Antibody substitutions at the surface of a UPF0102 protein

The target was the UPF0102 protein COV49_04180 from the Patescibacteria group, or possibly one domain of it. Its site combined a helical face with neighboring strands and loops.

Target sequence: MNYRQKVGKFGETLARDYLRRHGYEIIKTNLKVSYKEIDIIACRGRFVVFIEVKTRTSSAYGSADENLDSKKIDNLKKALNHYFYLNDNKLFNQEIDLNYVRIDLIAVDINRRKKIAKIKHYKDVAW

Starting antibody Fv: VH: QITLKESGPTLVKPTQTLTLTCTVSGFSLSEYYIHWIRQPPGKALEWLGVIGRLGGAHYNAAFMSRLTITKDNSKNQVVLTMNNMDPVDTATYYCARVDDGIRTIAYWGQGTLVTVSS VL: DIQMTQSPSSLSASVGDRVTITCKASQDISSFLAWYQQKPGKAPKLLIYDASRRATGVPDRFSGSGYGTDFTFTISSLQPEDIATYFCQQQWSVPPTFGQGTKLEIK

Folding the sequences together gives this model.
Amino acid sequence: MNYRQKVGKFGETLARDYLRRHGYEIIKTNLKVSYKEIDIIACRGRFVVFIEVKTRTSSAYGSADENLDSKKIDNLKKALNHYFYLNDNKLFNQEIDLNYVRIDLIAVDINRRKKIAKIKHYKDVAW
Amino acid sequence: QITLKESGPTLVKPTQTLTLTCTVSGFSLSEYYIHWIRQPPGKALEWLGVIGRLGGAHYNAAFMSRLTITKDNSKNQVVLTMNNMDPVDTATYYCARVDDGIRTIAYWGQGTLVTVSS
Amino acid sequence: DIQMTQSPSSLSASVGDRVTITCKASQDISSFLAWYQQKPGKAPKLLIYDASRRATGVPDRFSGSGYGTDFTFTISSLQPEDIATYFCQQQWSVPPTFGQGTKLEIK
Repeated sequence: MNYRQKVGKFGETLARDYLRRHGYEIIKTNLKVSYKEIDIIACRGRFVVFIEVKTRTSSAYGSADENLDSKKIDNLKKALNHYFYLNDNKLFNQEIDLNYVRIDLIAVDINRRKKIAKIKHYKDVAW
Repeated sequence: QITLKESGPTLVKPTQTLTLTCTVSGFSLSEYYIHWIRQPPGKALEWLGVIGRLGGAHYNAAFMSRLTITKDNSKNQVVLTMNNMDPVDTATYYCARVDDGIRTIAYWGQGTLVTVSS
Repeated sequence: DIQMTQSPSSLSASVGDRVTITCKASQDISSFLAWYQQKPGKAPKLLIYDASRRATGVPDRFSGSGYGTDFTFTISSLQPEDIATYFCQQQWSVPPTFGQGTKLEIK
């Protein structure tokens, strides 16, 4: 596992711990959806939440995700739509109400010098 | 009974700001996205944007610089604001919601015609 | 943006006729296409979603088919109340985009 993969796996671990602390139940990790892998699938209340984790070793700016553009959001939506199309609107053999499907982004900014991580949770970023 | 109704001015002068209100009933704005779509006379519908269950708004890139969508769940209201109106913005404006269990728009307001002229 | 090209732009048919309208997407949209009916002065009404599925309460004479880029909407036996403009809408990519419509008239 190379450095970039190690940093990404650590970021995903931090994101899962964050989600558990905030009342989410982790259902699955690394779900293959078409030609894309969704990092975390979790639930909270009636929502099933598909989470992308973006990790970087921050230097000056911890705002890598303040520039959420509609194309990146659209690509996440396309992957999820394709998954439900292929699986007849089911997740793990359970029928899903798509109104309660949500896509979130978690940004993890790691400052290795100070040994701290900053987590931002962007909820419901696609429709 | 699910209803959506657009309200606001029907005549706006060029350069002015348009403000339209969508009032909903029969469902909660905390559970459903609300879309704004317009139809210029004799032309295809144009999607303007959407506001999500948690209040995050997303816009068509063509309108992004002058469009704002907000909501107040307690008032059952979604507000569209469009700056710097031009005669080409003359259209019927709709708010709309998806059907239950699918992601396809099915419930539309009656629409309101907004005319932009001197 | 994905362009939706609809044909014909207008169509005149008799009661009982089979009516076919086509919609072509400029890019692959899988099955994520809807068909709407719009009568003058009214909001659109959803007829078909996911290319081929009828919305609740829509009569059996309305049907849709297609996948990818080429889609077809059919009225198997035209009724007088079917006078309207029909248009497709893709919901695969942001922004969702609409066909210009087919105006359907009774002879």

All structures and effects described here came from computation, and none from experiment. Binder residues carry H: for the heavy chain or L: for the light chain, target residues have no prefix, and numbering is sequential along each chain.

At the start, the light chain lay against the helical residues Lys78, Asn81 and Tyr85, the heavy chain met Arg46, Asn99 and Asp124, and both touched Trp127. Each mutant was made from the best design so far, the incumbent, and compared with it.

The first mutant changed L:serine 31 to phenylalanine and L:serine 93 to alanine. The former serine had rested on Tyr85, and the latter had hydrogen-bonded to Lys78. Predicted binding was essentially unchanged. L:Phe31 reached both His82 and Tyr85, but the Lys78 bond disappeared and L:Phe32 left Tyr85, so gains and losses may have cancelled.

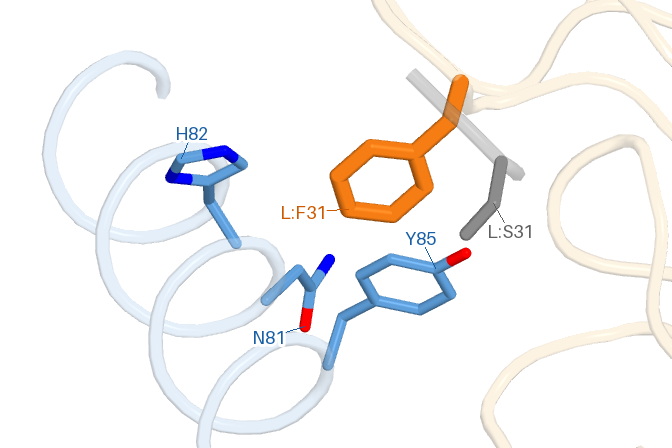
L:serine 31 to phenylalanine, with the old side chain gray, the new one orange, and the target's Asn81, His82 and Tyr85 blue. Each close-up shows one of several predicted models, with close polar atoms joined by dashes; the discussion ignores those that don't recur across predictions.

The second mutant combined H:histidine 58 to threonine with L:proline 95 to threonine. The histidine had packed against Val125 and Trp127, while the proline had no steady contact. The calculation disfavored the pair and gave no reliable placement of the antibody. Removing a ring beside Trp127 or loosening the proline's loop could have been responsible.

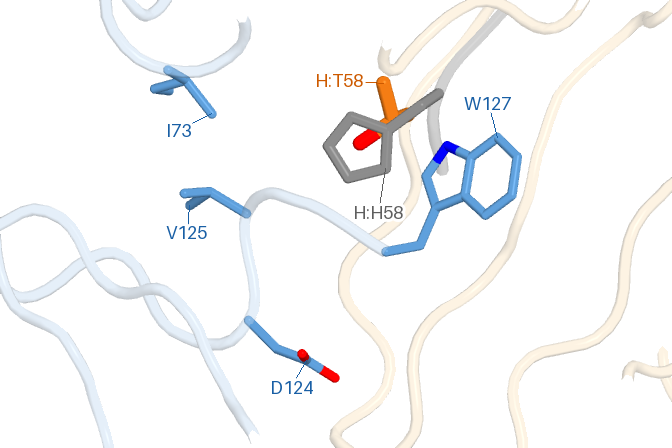
H:histidine 58 to threonine, near Asp124, Val125 and Trp127.

Next came H:glycine 101 to tyrosine and L:valine 94 to threonine. The glycine had grazed Asp97, Leu98 and Asn99, and the valine had lain against Trp127. The modelled interface deteriorated, leaving the new contacts uncertain. Tyrosine may have crowded the target loop, or threonine's hydroxyl may have suited the tryptophan ring less than a methyl group did.

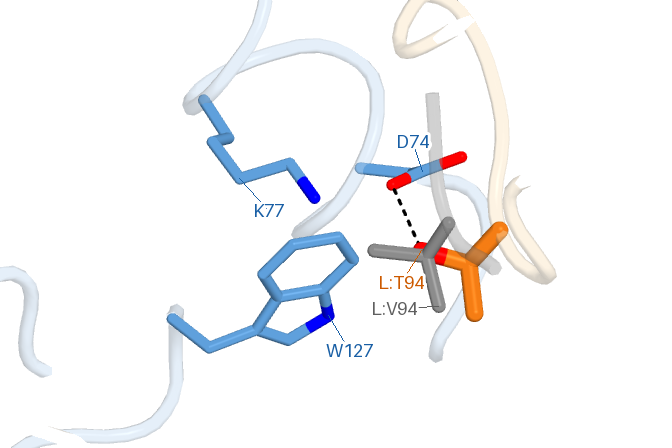
L:valine 94 to threonine, with Asp74, Lys77 and Trp127.

The fourth mutant carried H:tyrosine 32 to arginine and L:serine 31 to tyrosine, at positions touching Asn99 and Tyr85 respectively. It was predicted to boost binding and became the incumbent. H:Arg32 stayed against Asn99, while L:Tyr31 packed against His82 and Tyr85 and hydrogen-bonded to His82. The bond from L:Ser93 to Lys78 was lost. Broader coverage of the helix may have helped, although neither substitution was tested alone.

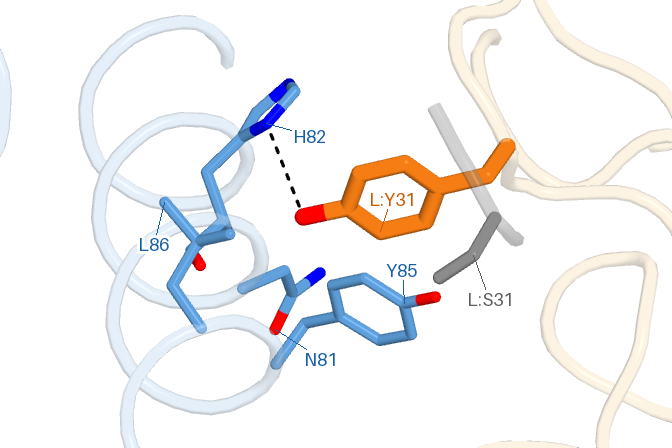
L:serine 31 to tyrosine, beside Asn81, His82, Tyr85 and Leu86.

The fifth mutant changed H:aspartate 99 to glutamine and H:glycine 101 to leucine, both in CDR-H3, the third heavy-chain binding loop. The aspartate's backbone had bonded to Asn99, and the glycine had skimmed the same region. Predicted binding diminished. Both new residues made only marginal contact, and that bond vanished along with one from H:Arg103 to the Leu98 backbone, suggesting a shifted loop.

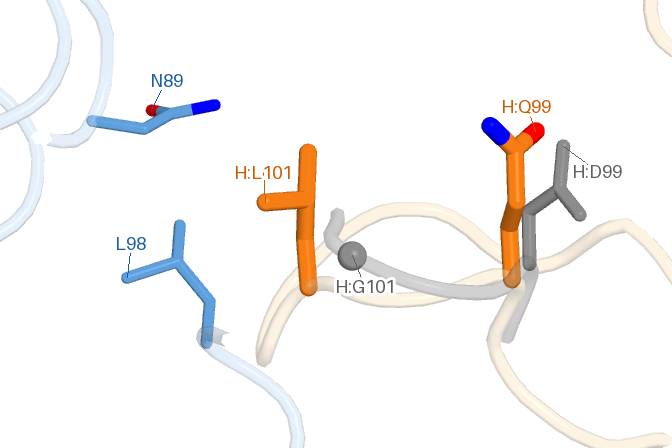
H:glycine 101 to leucine and H:aspartate 99 to glutamine near Asn89 and Leu98, with the old binder overlaid on the new pose.

In the sixth mutant, H:histidine 58 to aspartate accompanied L:arginine 53 to phenylalanine. The histidine had leaned on Trp127, while the arginine had packed against Tyr85 and bonded to its backbone. The calculation strongly disfavored this mutant, and no dependable pose emerged. A carboxylate was plausibly a poor neighbor for Trp127, and a phenylalanine side chain could not donate arginine's hydrogen bond.

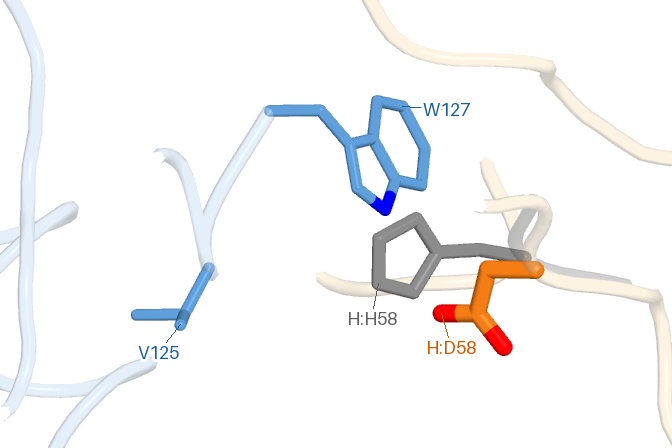
H:histidine 58 to aspartate near Val125 and Trp127, overlaid on the earlier design's pose.

The seventh mutant introduced H:glycine 56 to aspartate and H:isoleucine 102 to phenylalanine. The glycine had lacked a steady contact, and the isoleucine had only brushed Asn99. The modelled interface improved, and both substitutions were carried forward. H:Asp56 scarcely reached Asp124, but H:Phe102 settled among Lys77, Asn81, Ile103, Ala126 and Trp127. Its loop formed new backbone bonds to Leu98 and Asn99, while H:Asp99 lost its own. The ring probably filled space between the helix and Trp127, though its contribution was not isolated.

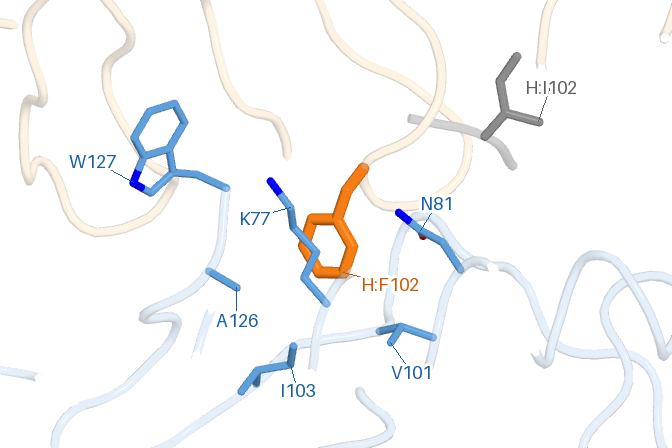
H:isoleucine 102 to phenylalanine among Lys77, Asn81, Ile103 and Trp127, with the old binder overlaid on the new pose.

The eighth mutant returned H:arginine 32 to tyrosine and changed H:aspartate 99 to isoleucine. Both old residues had touched Asn99, the aspartate only faintly. Together the substitutions were predicted to diminish binding. H:Tyr32 gained a hydrogen bond to Asn99, but the backbone of H:Asp100 lost one. H:Ile99 hardly met the target, so any effect it had probably came through loop shape.

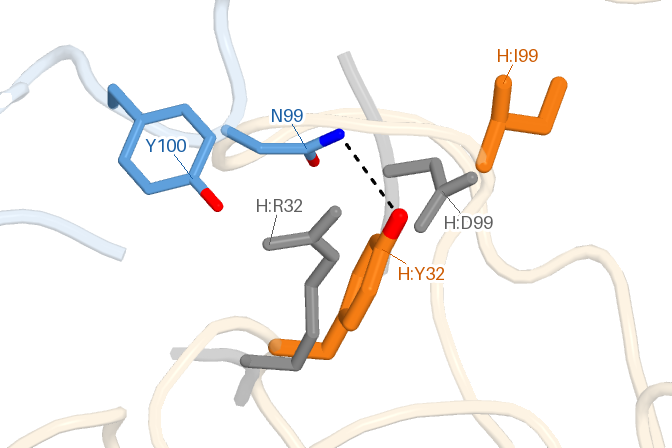
H:arginine 32 to tyrosine and H:aspartate 99 to isoleucine, beside Asn99 and Tyr100.

H:aspartate 100 to threonine and H:arginine 103 to lysine followed. The aspartate's backbone had bonded to Asn99, and the arginine to Asn89. The calculation was indifferent, so the incumbent stayed. Both bonds disappeared, and H:Phe102 exchanged contact with Trp127 for Val101. These contacts did not explain why the losses were tolerated.

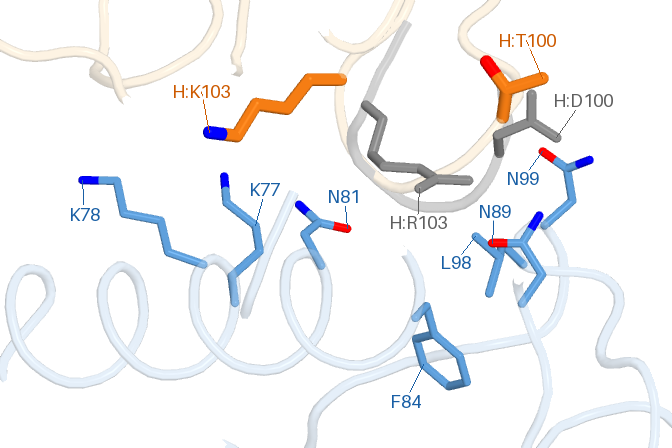
H:arginine 103 to lysine and H:aspartate 100 to threonine, with Asn81, Asn89, Leu98 and Asn99.

The tenth mutant paired H:arginine 32 to histidine, beside Asn99, with H:phenylalanine 102 to glutamate, between the helix and Trp127. The modelled interface deteriorated sharply, with no trustworthy pose remaining. A likely cause was the cost of burying a charge near Ile103, Ala126 and Trp127.

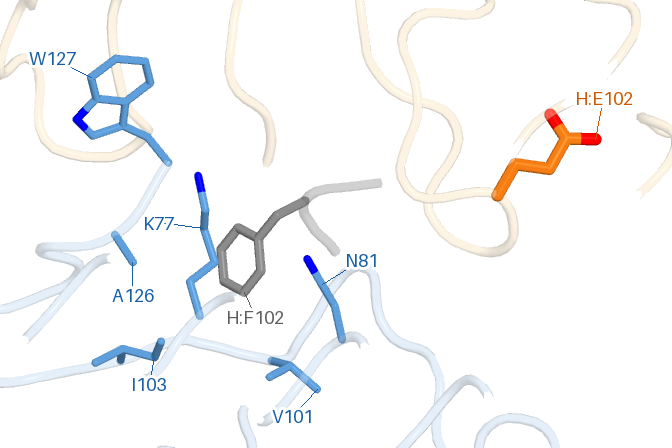
H:phenylalanine 102 to glutamate among Lys77, Ile103, Ala126 and Trp127, overlaid on the earlier design's pose.

The eleventh mutant also took H:arginine 32 to histidine, now with H:aspartate 100 to glycine. Both old residues had engaged Asn99. The calculation favored this combination, which became the incumbent. H:His32 packed against Asn99 and Tyr100 and hydrogen-bonded to the latter, while H:Glu31 and H:Arg53 gained contact with Phe47. H:Gly100 kept the backbone bond to Asn99, which required no side chain. A closer fit of the smaller residues may explain the gain, and the result pointed to glutamate as the previous mutant's liability.

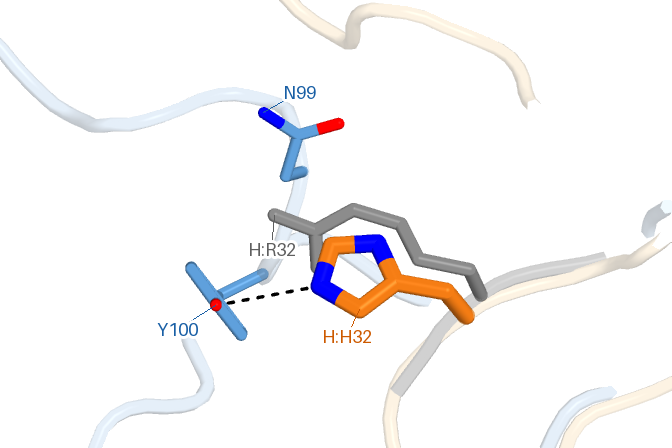
H:arginine 32 to histidine, beside Asn99 and Tyr100.

The twelfth mutant changed H:histidine 58 to phenylalanine and H:aspartate 99 to tyrosine. The histidine had both packed against and hydrogen-bonded to Trp127, and the aspartate had grazed Asn99. Binding was predicted to diminish. H:Phe58 retained the packing without the bond, and H:Tyr99 remained peripheral. The missing bond or a disturbed loop apparently outweighed gains that included a salt bridge from H:Arg103 to Asp74.

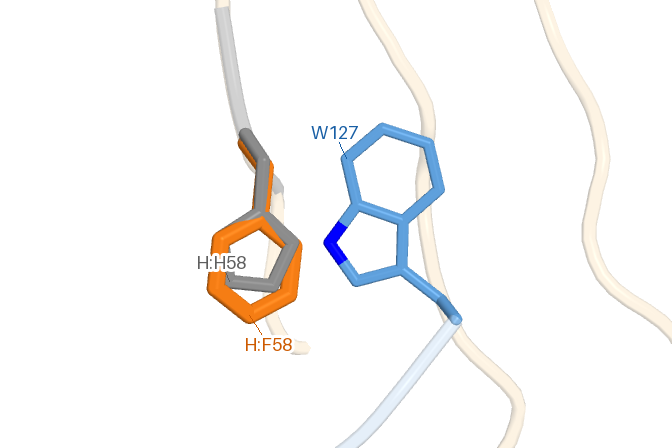
H:histidine 58 to phenylalanine, next to Trp127.

H:histidine 58 to asparagine was then combined with H:glycine 100 to aspartate, replacing hydrogen-bond partners of Trp127 and Asn99 respectively. The mutant was heavily disfavored by the calculation and could not be placed with confidence. Because earlier incumbents had accommodated H:Asp100, suspicion fell on asparagine, which offered polar groups but no ring.

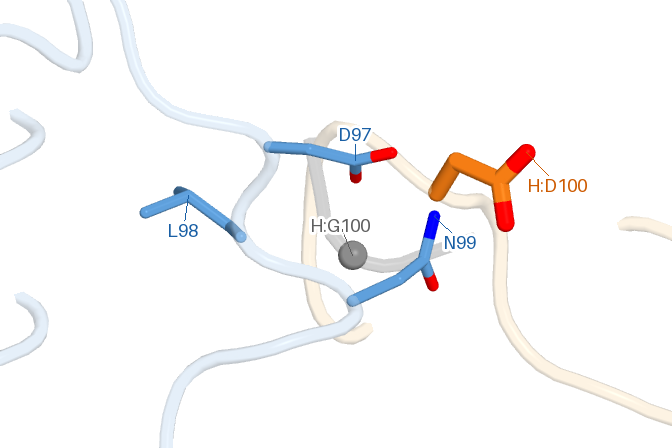
H:glycine 100 to aspartate near Asp97, Leu98 and Asn99, overlaid on the earlier design's pose.

The fourteenth mutant carried H:histidine 32 to valine and L:aspartate 50 to valine. The histidine had contacted Asn99 and Tyr100, and the aspartate Tyr85. Predicted binding held level, and neither substitution was kept. H:Val32 had no steady contact, whereas L:Val50 still met Tyr85. H:Glu31 recovered a hydrogen bond to Tyr100, perhaps compensating for the histidine.

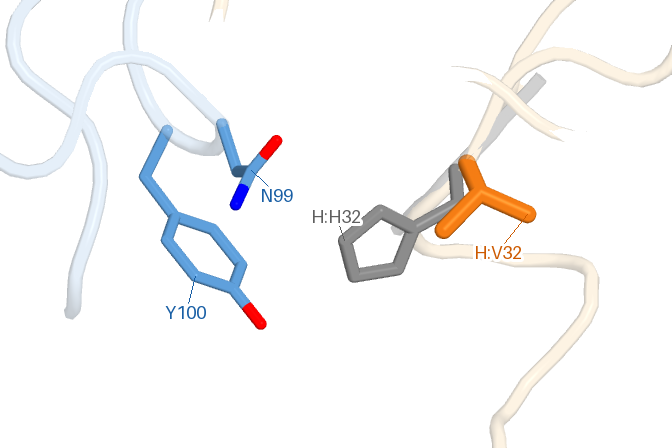
H:histidine 32 to valine, with Asn99 and Tyr100.

The fifteenth mutant changed L:tyrosine 31 to arginine and L:aspartate 50 to serine. Both old residues had rested on Tyr85, and the tyrosine had also engaged His82. The modelled interface fared about the same, leaving the incumbent in place. Both replacements still touched Tyr85, and a new bond to it from L:Ser52 may have offset the loss of His82.

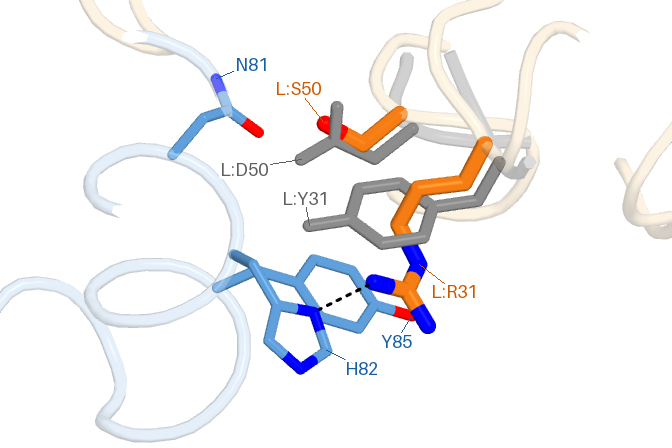
L:tyrosine 31 to arginine and L:aspartate 50 to serine, near Asn81, His82 and Tyr85.

The best design overall was the eleventh mutant, which differed from the start by L:Tyr31, H:His32, H:Asp56, H:Gly100 and H:Phe102. The calculation favored it over the start by a wide margin and modelled its interface with confidence.

Final sequence: VH: QITLKESGPTLVKPTQTLTLTCTVSGFSLSEHYIHWIRQPPGKALEWLGVIGRLGDAHYNAAFMSRLTITKDNSKNQVVLTMNNMDPVDTATYYCARVDGGFRTIAYWGQGTLVTVSS VL: DIQMTQSPSSLSASVGDRVTITCKASQDISYFLAWYQQKPGKAPKLLIYDASRRATGVPDRFSGSGYGTDFTFTISSLQPEDIATYFCQQQWSVPPTFGQGTKLEIK

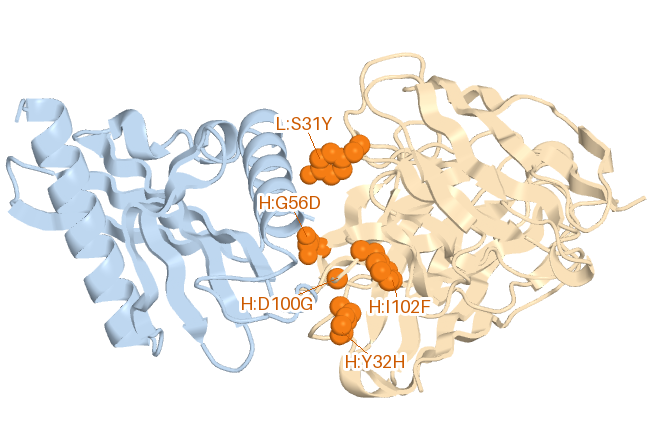
The final complex, with the target pale blue, the binder pale orange, and side chains that differ from the start as orange spheres.

The predictions favored surrounding Trp127 with rings and nonpolar groups, supplied by H:Tyr33, H:Trp47, H:Val50, H:His58 and L:Val94. Histidine, able both to pack and to hydrogen-bond, appeared best at H:58, since every mutant replacing it was disfavored, though each carried a second substitution. Salt bridges joined H:Glu31 to Arg46 and H:Arg53 to Asp124, but those positions were never varied.

Near Asn99 and Tyr100, the preferred combination was H:His32, H:Asp99 and glycines at H:100 and H:101. Phenylalanine was favored at H:102, although its packing was not steady in the final model. On the helix, L:Phe32 and L:Trp92 covered Lys78, and L:Tyr31 and L:Arg53 covered Tyr85, with varied side chains tolerated at L:31 and L:50. Within the limits of paired substitutions, the predictions argued against replacing H:His58 or H:Asp99, adding bulk at H:101, or placing a negative charge beside Trp127.